How does a binder grip a surface where greasy and charged side chains sit side by side? That is the problem posed by this CopG family transcriptional regulator from Streptomyces, whose site mixes leucines, isoleucines and arginines along a helix, next to a loop with exposed backbone. Burying hydrocarbon is generally favorable, but burying a charge or polar group without a partner is costly.

The target sequence, possibly one domain of the protein, is: MGLFSRKPKTDGTTAVTISGEELSRAAHALNRGNQKPADDLVERAGRDEGLRRSIALRILGASIDQQ

The starting binder is a nanobody: EVQLVESGGGLVQAGGSLRLSCAASGFTFSIIAMDWYRQAPGKQRVVVASILSGGLALYSNSVKGRFTISRDNAKNTVYLQMNSLKPEDTAVYYCAAEELGEEITASPDYWGQGTQVTVSS

Predicted complex (target, then binder):
Amino acid sequence: MGLFSRKPKTDGTTAVTISGEELSRAAHALNRGNQKPADDLVERAGRDEGLRRSIALRILGASIDQQ
Amino acid sequence: EVQLVESGGGLVQAGGSLRLSCAASGFTFSIIAMDWYRQAPGKQRVVVASILSGGLALYSNSVKGRFTISRDNAKNTVYLQMNSLKPEDTAVYYCAAEELGEEITASPDYWGQGTQVTVSS
Repeated sequence: MGLFSRKPKTDGTTAVTISGEELSRAAHALNRGNQKPADDLVERAGRDEGLRRSIALRILGASIDQQ
Repeated sequence: EVQLVESGGGLVQAGGSLRLSCAASGFTFSIIAMDWYRQAPGKQRVVVASILSGGLALYSNSVKGRFTISRDNAKNTVYLQMNSLKPEDTAVYYCAAEELGEEITASPDYWGQGTQVTVSS
């Protein structure tokens, strides 16, 4: 038995699927000075600031990994 | 299973400093970020700082310049150095971890149980 349970996902309306390939392409574009693909991915979250942040973190992580 | 254990909370006077620690163990997934969140009484839990696996640190506007997140990979520990503390920093502080995956949600995947920080005037 774990001391911490995995947090349940937020309500079922706040999950977004973004493939590793989509993230990689957005990160690559960002590293070349083109923010458009990254902005497009973040917009999938609409007004959900938590989800927008979660997407942005993953793009930034991939961007750093590519450098 | 990932386990996150916070420590270092306590009572401190305004203007003071405090250092929180988050000991992490049981990594069986790729962790892309570790975060500090806080929840003030009657408020929603909000992110205050994040550190990415590559070392980039990110801060909320309310704590920029006062808080520093860092990581000691040898100890599997993430720290939050909190300087120039204000009464509005009073909250339960939570360590959180974000895993690599294609399904992305608004919240981190793993959470600690929290440590109380109280800043008196």

Residues are numbered sequentially along each chain, not by an antibody scheme. Every structure and outcome here is a computer prediction, with nothing measured in a lab.

The binder's I104, in CDR3, pairs its backbone with target V16 and nestles among I18, L51, S54, I55 and R58. Should I expect I104N to leave binding intact, or change it?

Change it, much for the worse, according to the prediction. The variant has no reliable docking arrangement. Asparagine could still pair its backbone, so the likely cause is a polar amide in a largely hydrophobic pocket. I104 stays.

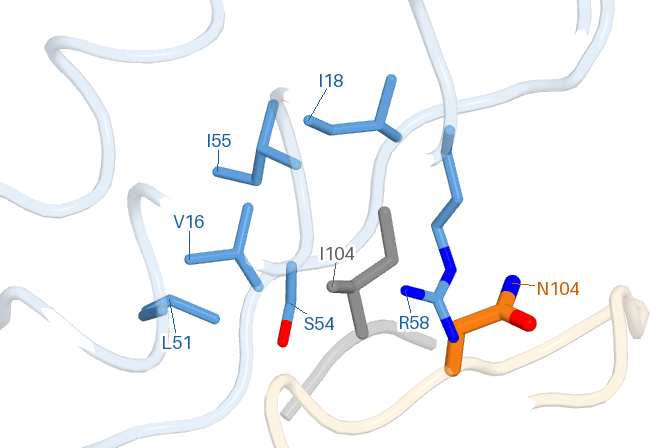
I104N laid onto the earlier design's pose, with the old side chain gray, the new one orange, and target V16, I18, L51, S54, I55 and R58 blue. In every panel, a dashed line is a polar contact in that particular model; the text counts only contacts that most of the models share.

L100, also in CDR3, has no consistent contact with the target. Is L100W enhancing, neutral or detrimental for affinity?

Enhancing, as modelled, and this variant becomes the best design so far. W100 only grazes target G20. The larger ring may reach surface that leucine cannot, though so light a contact hardly explains the gain.

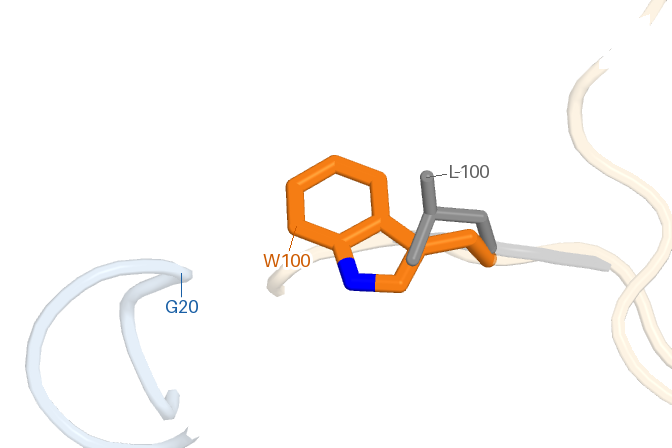
L100W beside target G20.

In CDR2, L52 rests against target L57 and L60. Would the L52T variant outcompete the best design so far?

No, it is predicted to lose badly, and its position on the target becomes uncertain. Threonine is shorter and more polar, and probably cannot cover those two leucines. L52 is kept.

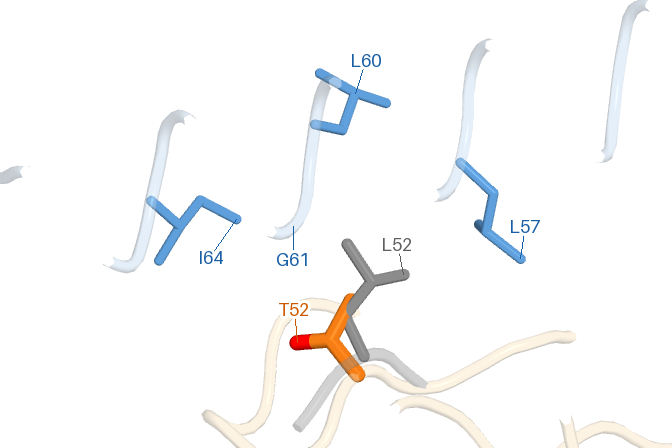
L52T laid onto the earlier design's pose, with target L57, L60, G61 and I64.

I'm thinking about P108T, at a CDR3 proline that makes no lasting target contact. Is it worth it?

Probably not; binding is predicted to fall sharply. No convincing complex forms, which the contacts do not explain. Proline restricts the backbone and may hold CDR3 in a useful shape. The edit is dropped.

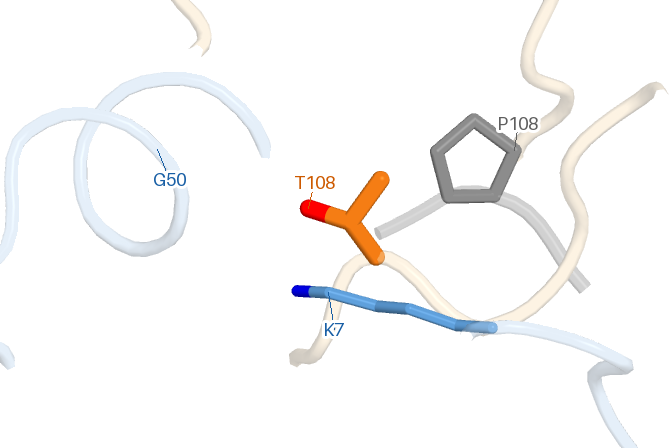
P108T with target K7 and G50.

The binder's E102 pairs its backbone with target I18, lies against I18 and S19, and hydrogen-bonds to the backbone of G20. Should I expect E102A to preserve binding or alter it?

Alter it, with a large predicted loss and no dependable placement. Alanine keeps the backbone groups but cannot make the side-chain bond to G20, which may help fasten CDR3 along the target loop. E102 remains.

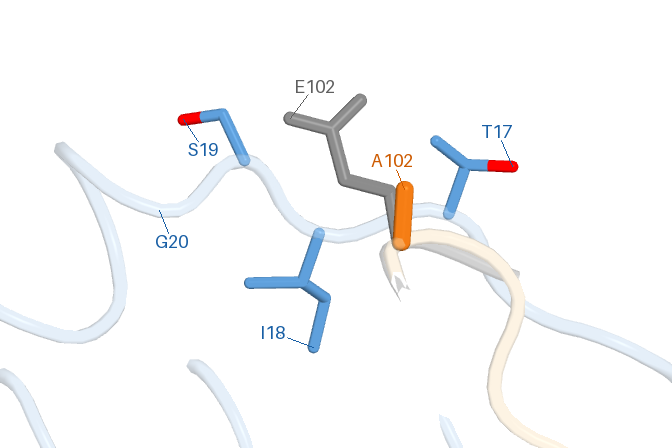
E102A with target T17, I18, S19 and G20.

A106 in CDR3 sits against target G50 and L51. How would you classify A106H: enhancing, neutral or detrimental?

Strongly detrimental to computed affinity. The variant cannot be placed with confidence. A glycine lets a partner come very close to a helix, and there is probably too little room for a histidine ring. A106 stays.

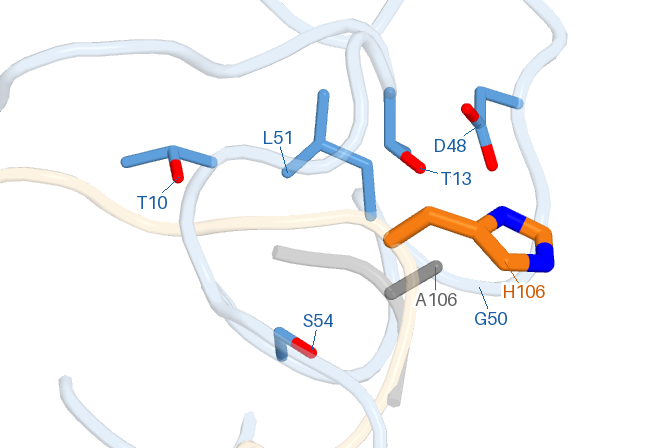
A106H with target D48, G50, L51 and S54.

In CDR1, I32 leans on target R58. Would I32L beat the best design so far in a contest for the target?

Yes, plausibly it would; predicted binding improves, and the edit joins W100. L32 touches target L57 as well as R58, while the binder's W100 now settles against L23, R58 and G61. Moving the side chain's branch point seems to improve the fit of both residues along the helix.

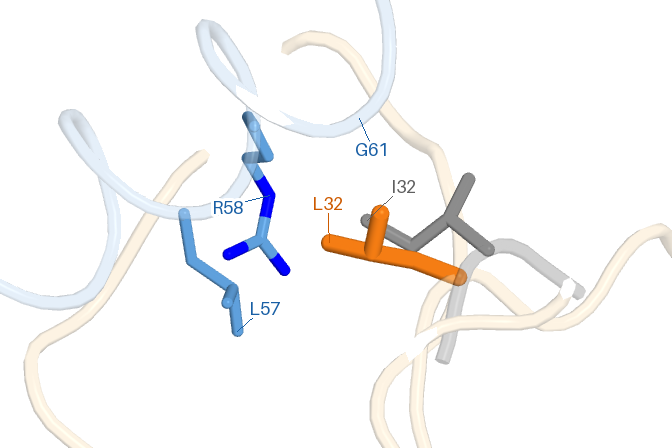
I32L with target L57, R58 and G61.

What about W100N, replacing the ring that now covers target L23, R58, G61 and A62? Is that worth making?

Probably not; a steep fall in binding is expected. N100 merely brushes R58, and although the binder's G101 gains a backbone hydrogen bond to that arginine, E98 loses its salt bridge to it. A small amide apparently cannot replace the ring's broad packing surface, so W100 is retained.

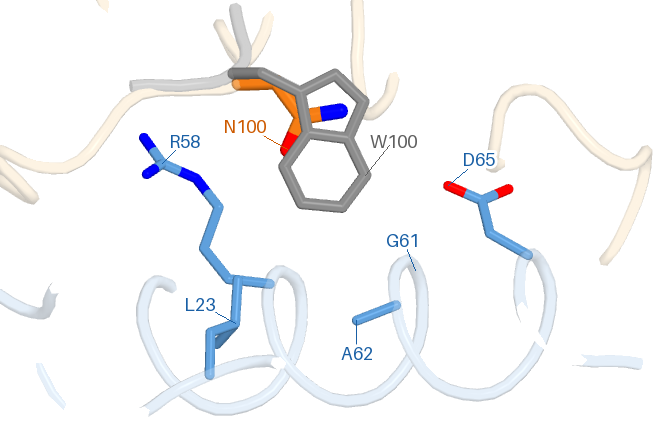
W100N with target L23, R58, G61, A62 and D65.

Back at A106, which contacts target G50 and L51, should I expect A106I to leave binding as it is, or change it?

Change it, greatly for the worse in the prediction, with no trustworthy bound structure. Hydrophobic isoleucine fares like polar histidine, which suggests that size is the obstacle. Alanine is kept.

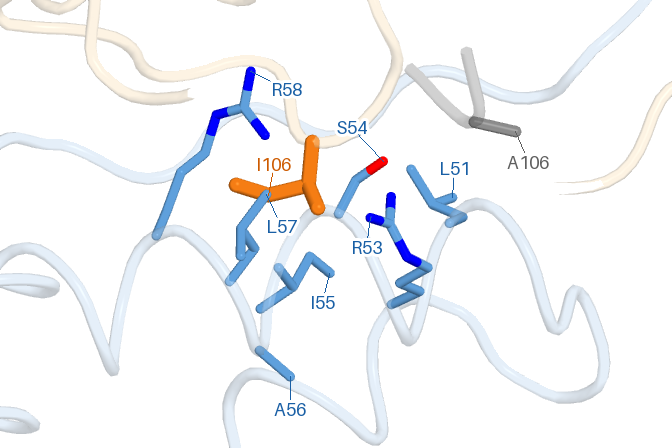
A106I laid onto the earlier design's pose, with target L51, R53, S54, I55 and R58.

Is L52K, at the binder leucine that meets target L57 and L60, enhancing, neutral or detrimental?

Detrimental, by a wide predicted margin, and no clear binding mode emerges. Lysine has the length that threonine lacks, but brings a charge to an oily patch. Together the two variants suggest a need for nonpolar packing, and L52 stays.

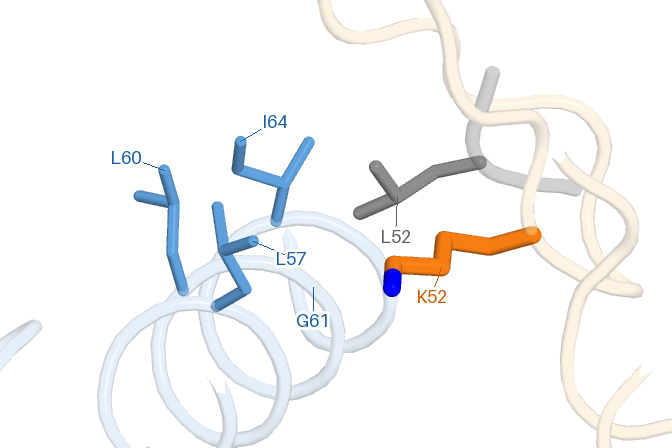
L52K with target L57, L60, G61 and I64.

S107 in CDR3 lightly touches target P8 and S54. Would the S107D variant outcompete the best design so far?

Plausibly not; they look evenly matched in the prediction. D107 still skims S54, and the binder's A106 gains a backbone hydrogen bond to that serine. This peripheral position probably leaves the charge in water. The edit is not carried forward.

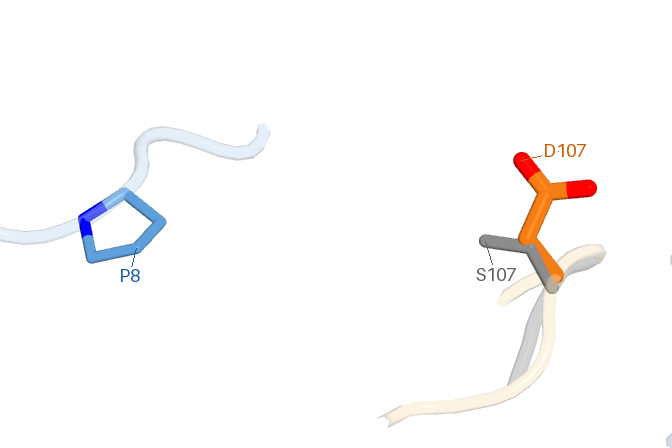
S107D near target P8.

I'm considering E99L and E103I together in CDR3, where E99 hydrogen-bonds through its backbone to target R58 and E103 lies against A15. Are they worth it?

Probably, yes. A gain in binding is predicted, and both edits are adopted. L99 keeps the backbone bond, while I103 makes glancing contact with target A15, V16 and T17. Removing two charges that form no salt bridge with the target may lower the cost of shedding water, but neither edit can be credited alone.

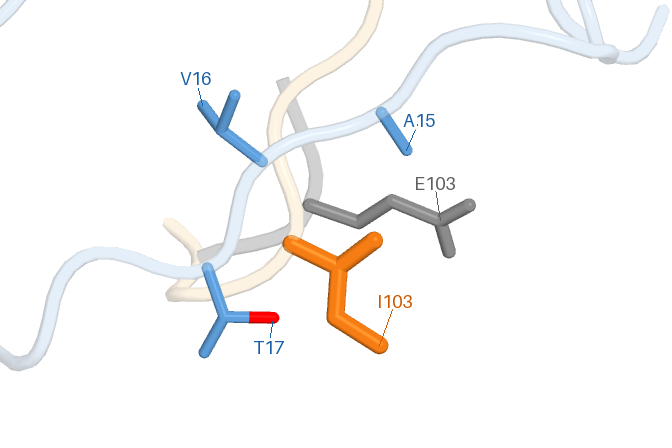
E103I with target A15, V16 and T17.

The binder's G101 grazes target R58, and its Y110 grazes S5. Should I expect G101E with Y110E to leave binding intact, or change it?

Change it, with a large computed drop. E110 forms a salt bridge with target R6, and E101 just reaches R6 and R58, so the contacts do not account for the loss. CDR3 may need glycine's flexibility or tyrosine's support, but the two effects cannot be separated. Neither edit is kept.

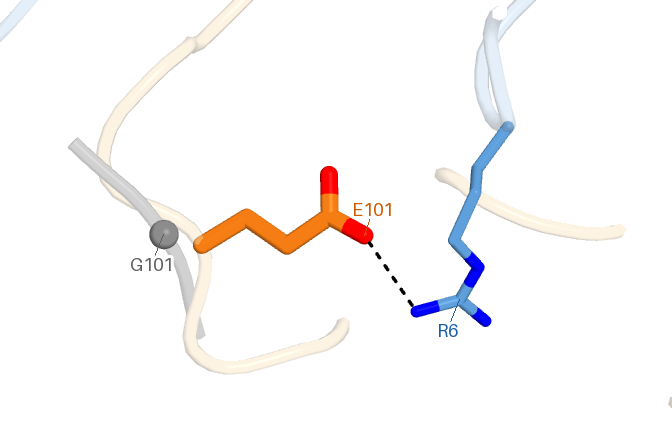
G101E near target R6.

W100 lies across target L23, R58, G61 and A62, while the binder's S107 now brushes T10 and S54. Is W100L with S107D enhancing, neutral or detrimental?

Heavily detrimental to predicted affinity. Neither new residue holds a consistent target contact. Since S107D alone is about neutral in an earlier design, losing the tryptophan is the likelier cause. Both edits are discarded.

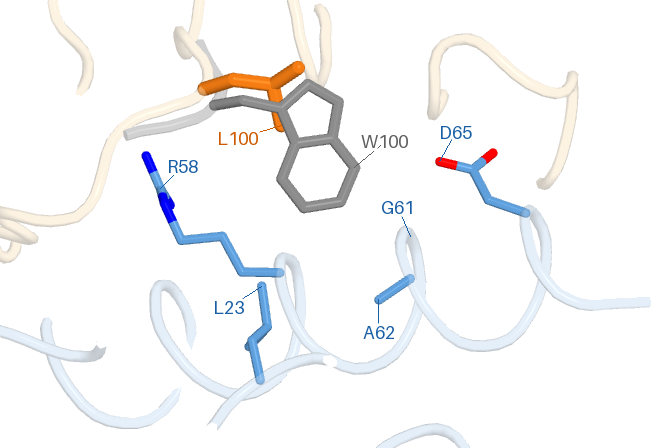
W100L with target L23, R58, G61, A62 and D65.

P108 now makes faint contact with target K7. Would the P108E variant win out over the best design so far?

No, it is expected to fall far behind, with no secure placement on the target. A nearby lysine might seem to invite glutamate, but both replacements tried here fare poorly, again suggesting that proline shapes the loop. P108 stays.

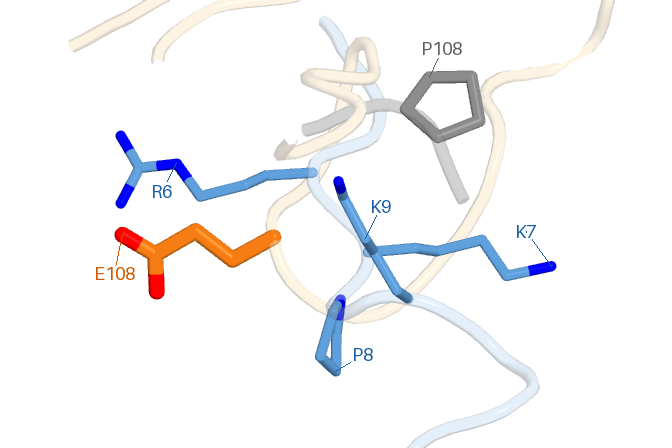
P108E laid onto the earlier design's pose, with target R6, K7, P8 and K9.

How about L32I, restoring the starting residue where leucine contacts target L57 and R58? Is it worth doing?

Probably not; binding is predicted to weaken. I32 keeps only the R58 contact, and the binder's W100 loses its packing against G61 and A62. This supports the inference that leucine here helps seat the tryptophan, and L32 is retained.

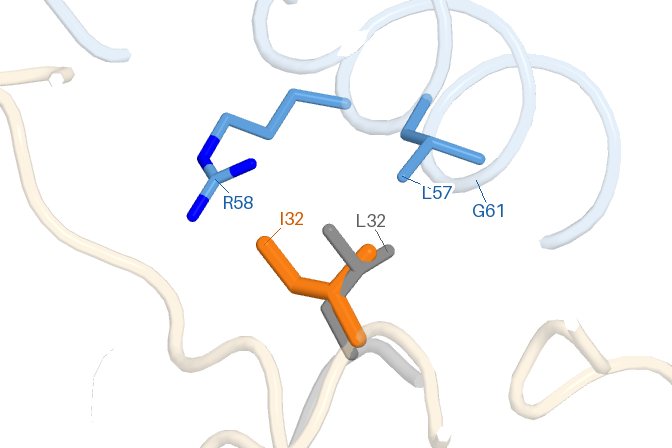
L32I with target L57, R58 and G61.

Which design comes out best overall?

The one carrying I32L, E99L, L100W and E103I. It is predicted to bind far better than the start, though confidence in its modelled interface is only moderate.

Its sequence is: EVQLVESGGGLVQAGGSLRLSCAASGFTFSILAMDWYRQAPGKQRVVVASILSGGLALYSNSVKGRFTISRDNAKNTVYLQMNSLKPEDTAVYYCAAELWGEIITASPDYWGQGTQVTVSS

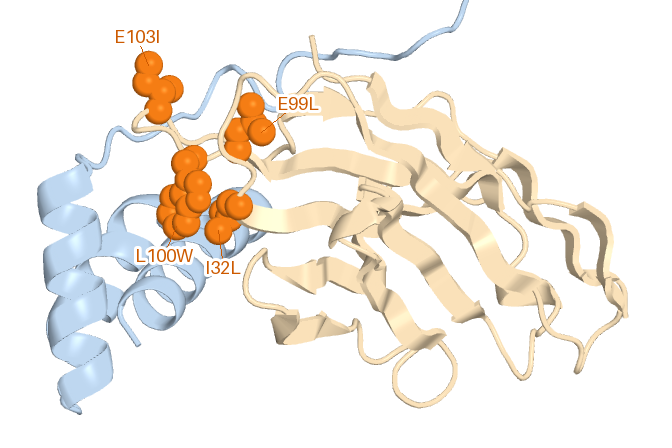
The final complex, with the target pale blue, the binder pale orange, and side chains that differ from the start as orange spheres.

So what does this target want from a binder?

The predictions favor well-fitted hydrophobic side chains along the target helix: isoleucine at binder position 104 against I18 and I55, leucine at 52 against L57 and L60, leucine at 32 against L57 and R58, and tryptophan at 100 across L23, R58, G61 and A62. They also favor a small alanine at 106, proline at 108 and, as a pair, leucine at 99 and isoleucine at 103.

Polar partners complete the modelled interface. The binder's E102 and I104 pair their backbones with the target loop, and the E102 side chain bonds to G20. Target R53 forms salt bridges with binder D35 and E98, and target R58 with E98 and D109, although no variant tests those three acids.

The predictions argue against polar or charged side chains at 52, a polar one at 104, bulk at 106, smaller residues at 100 or 102, and replacing P108. They also disfavor glutamates at 101 and 110 together, even though that pair adds a salt bridge.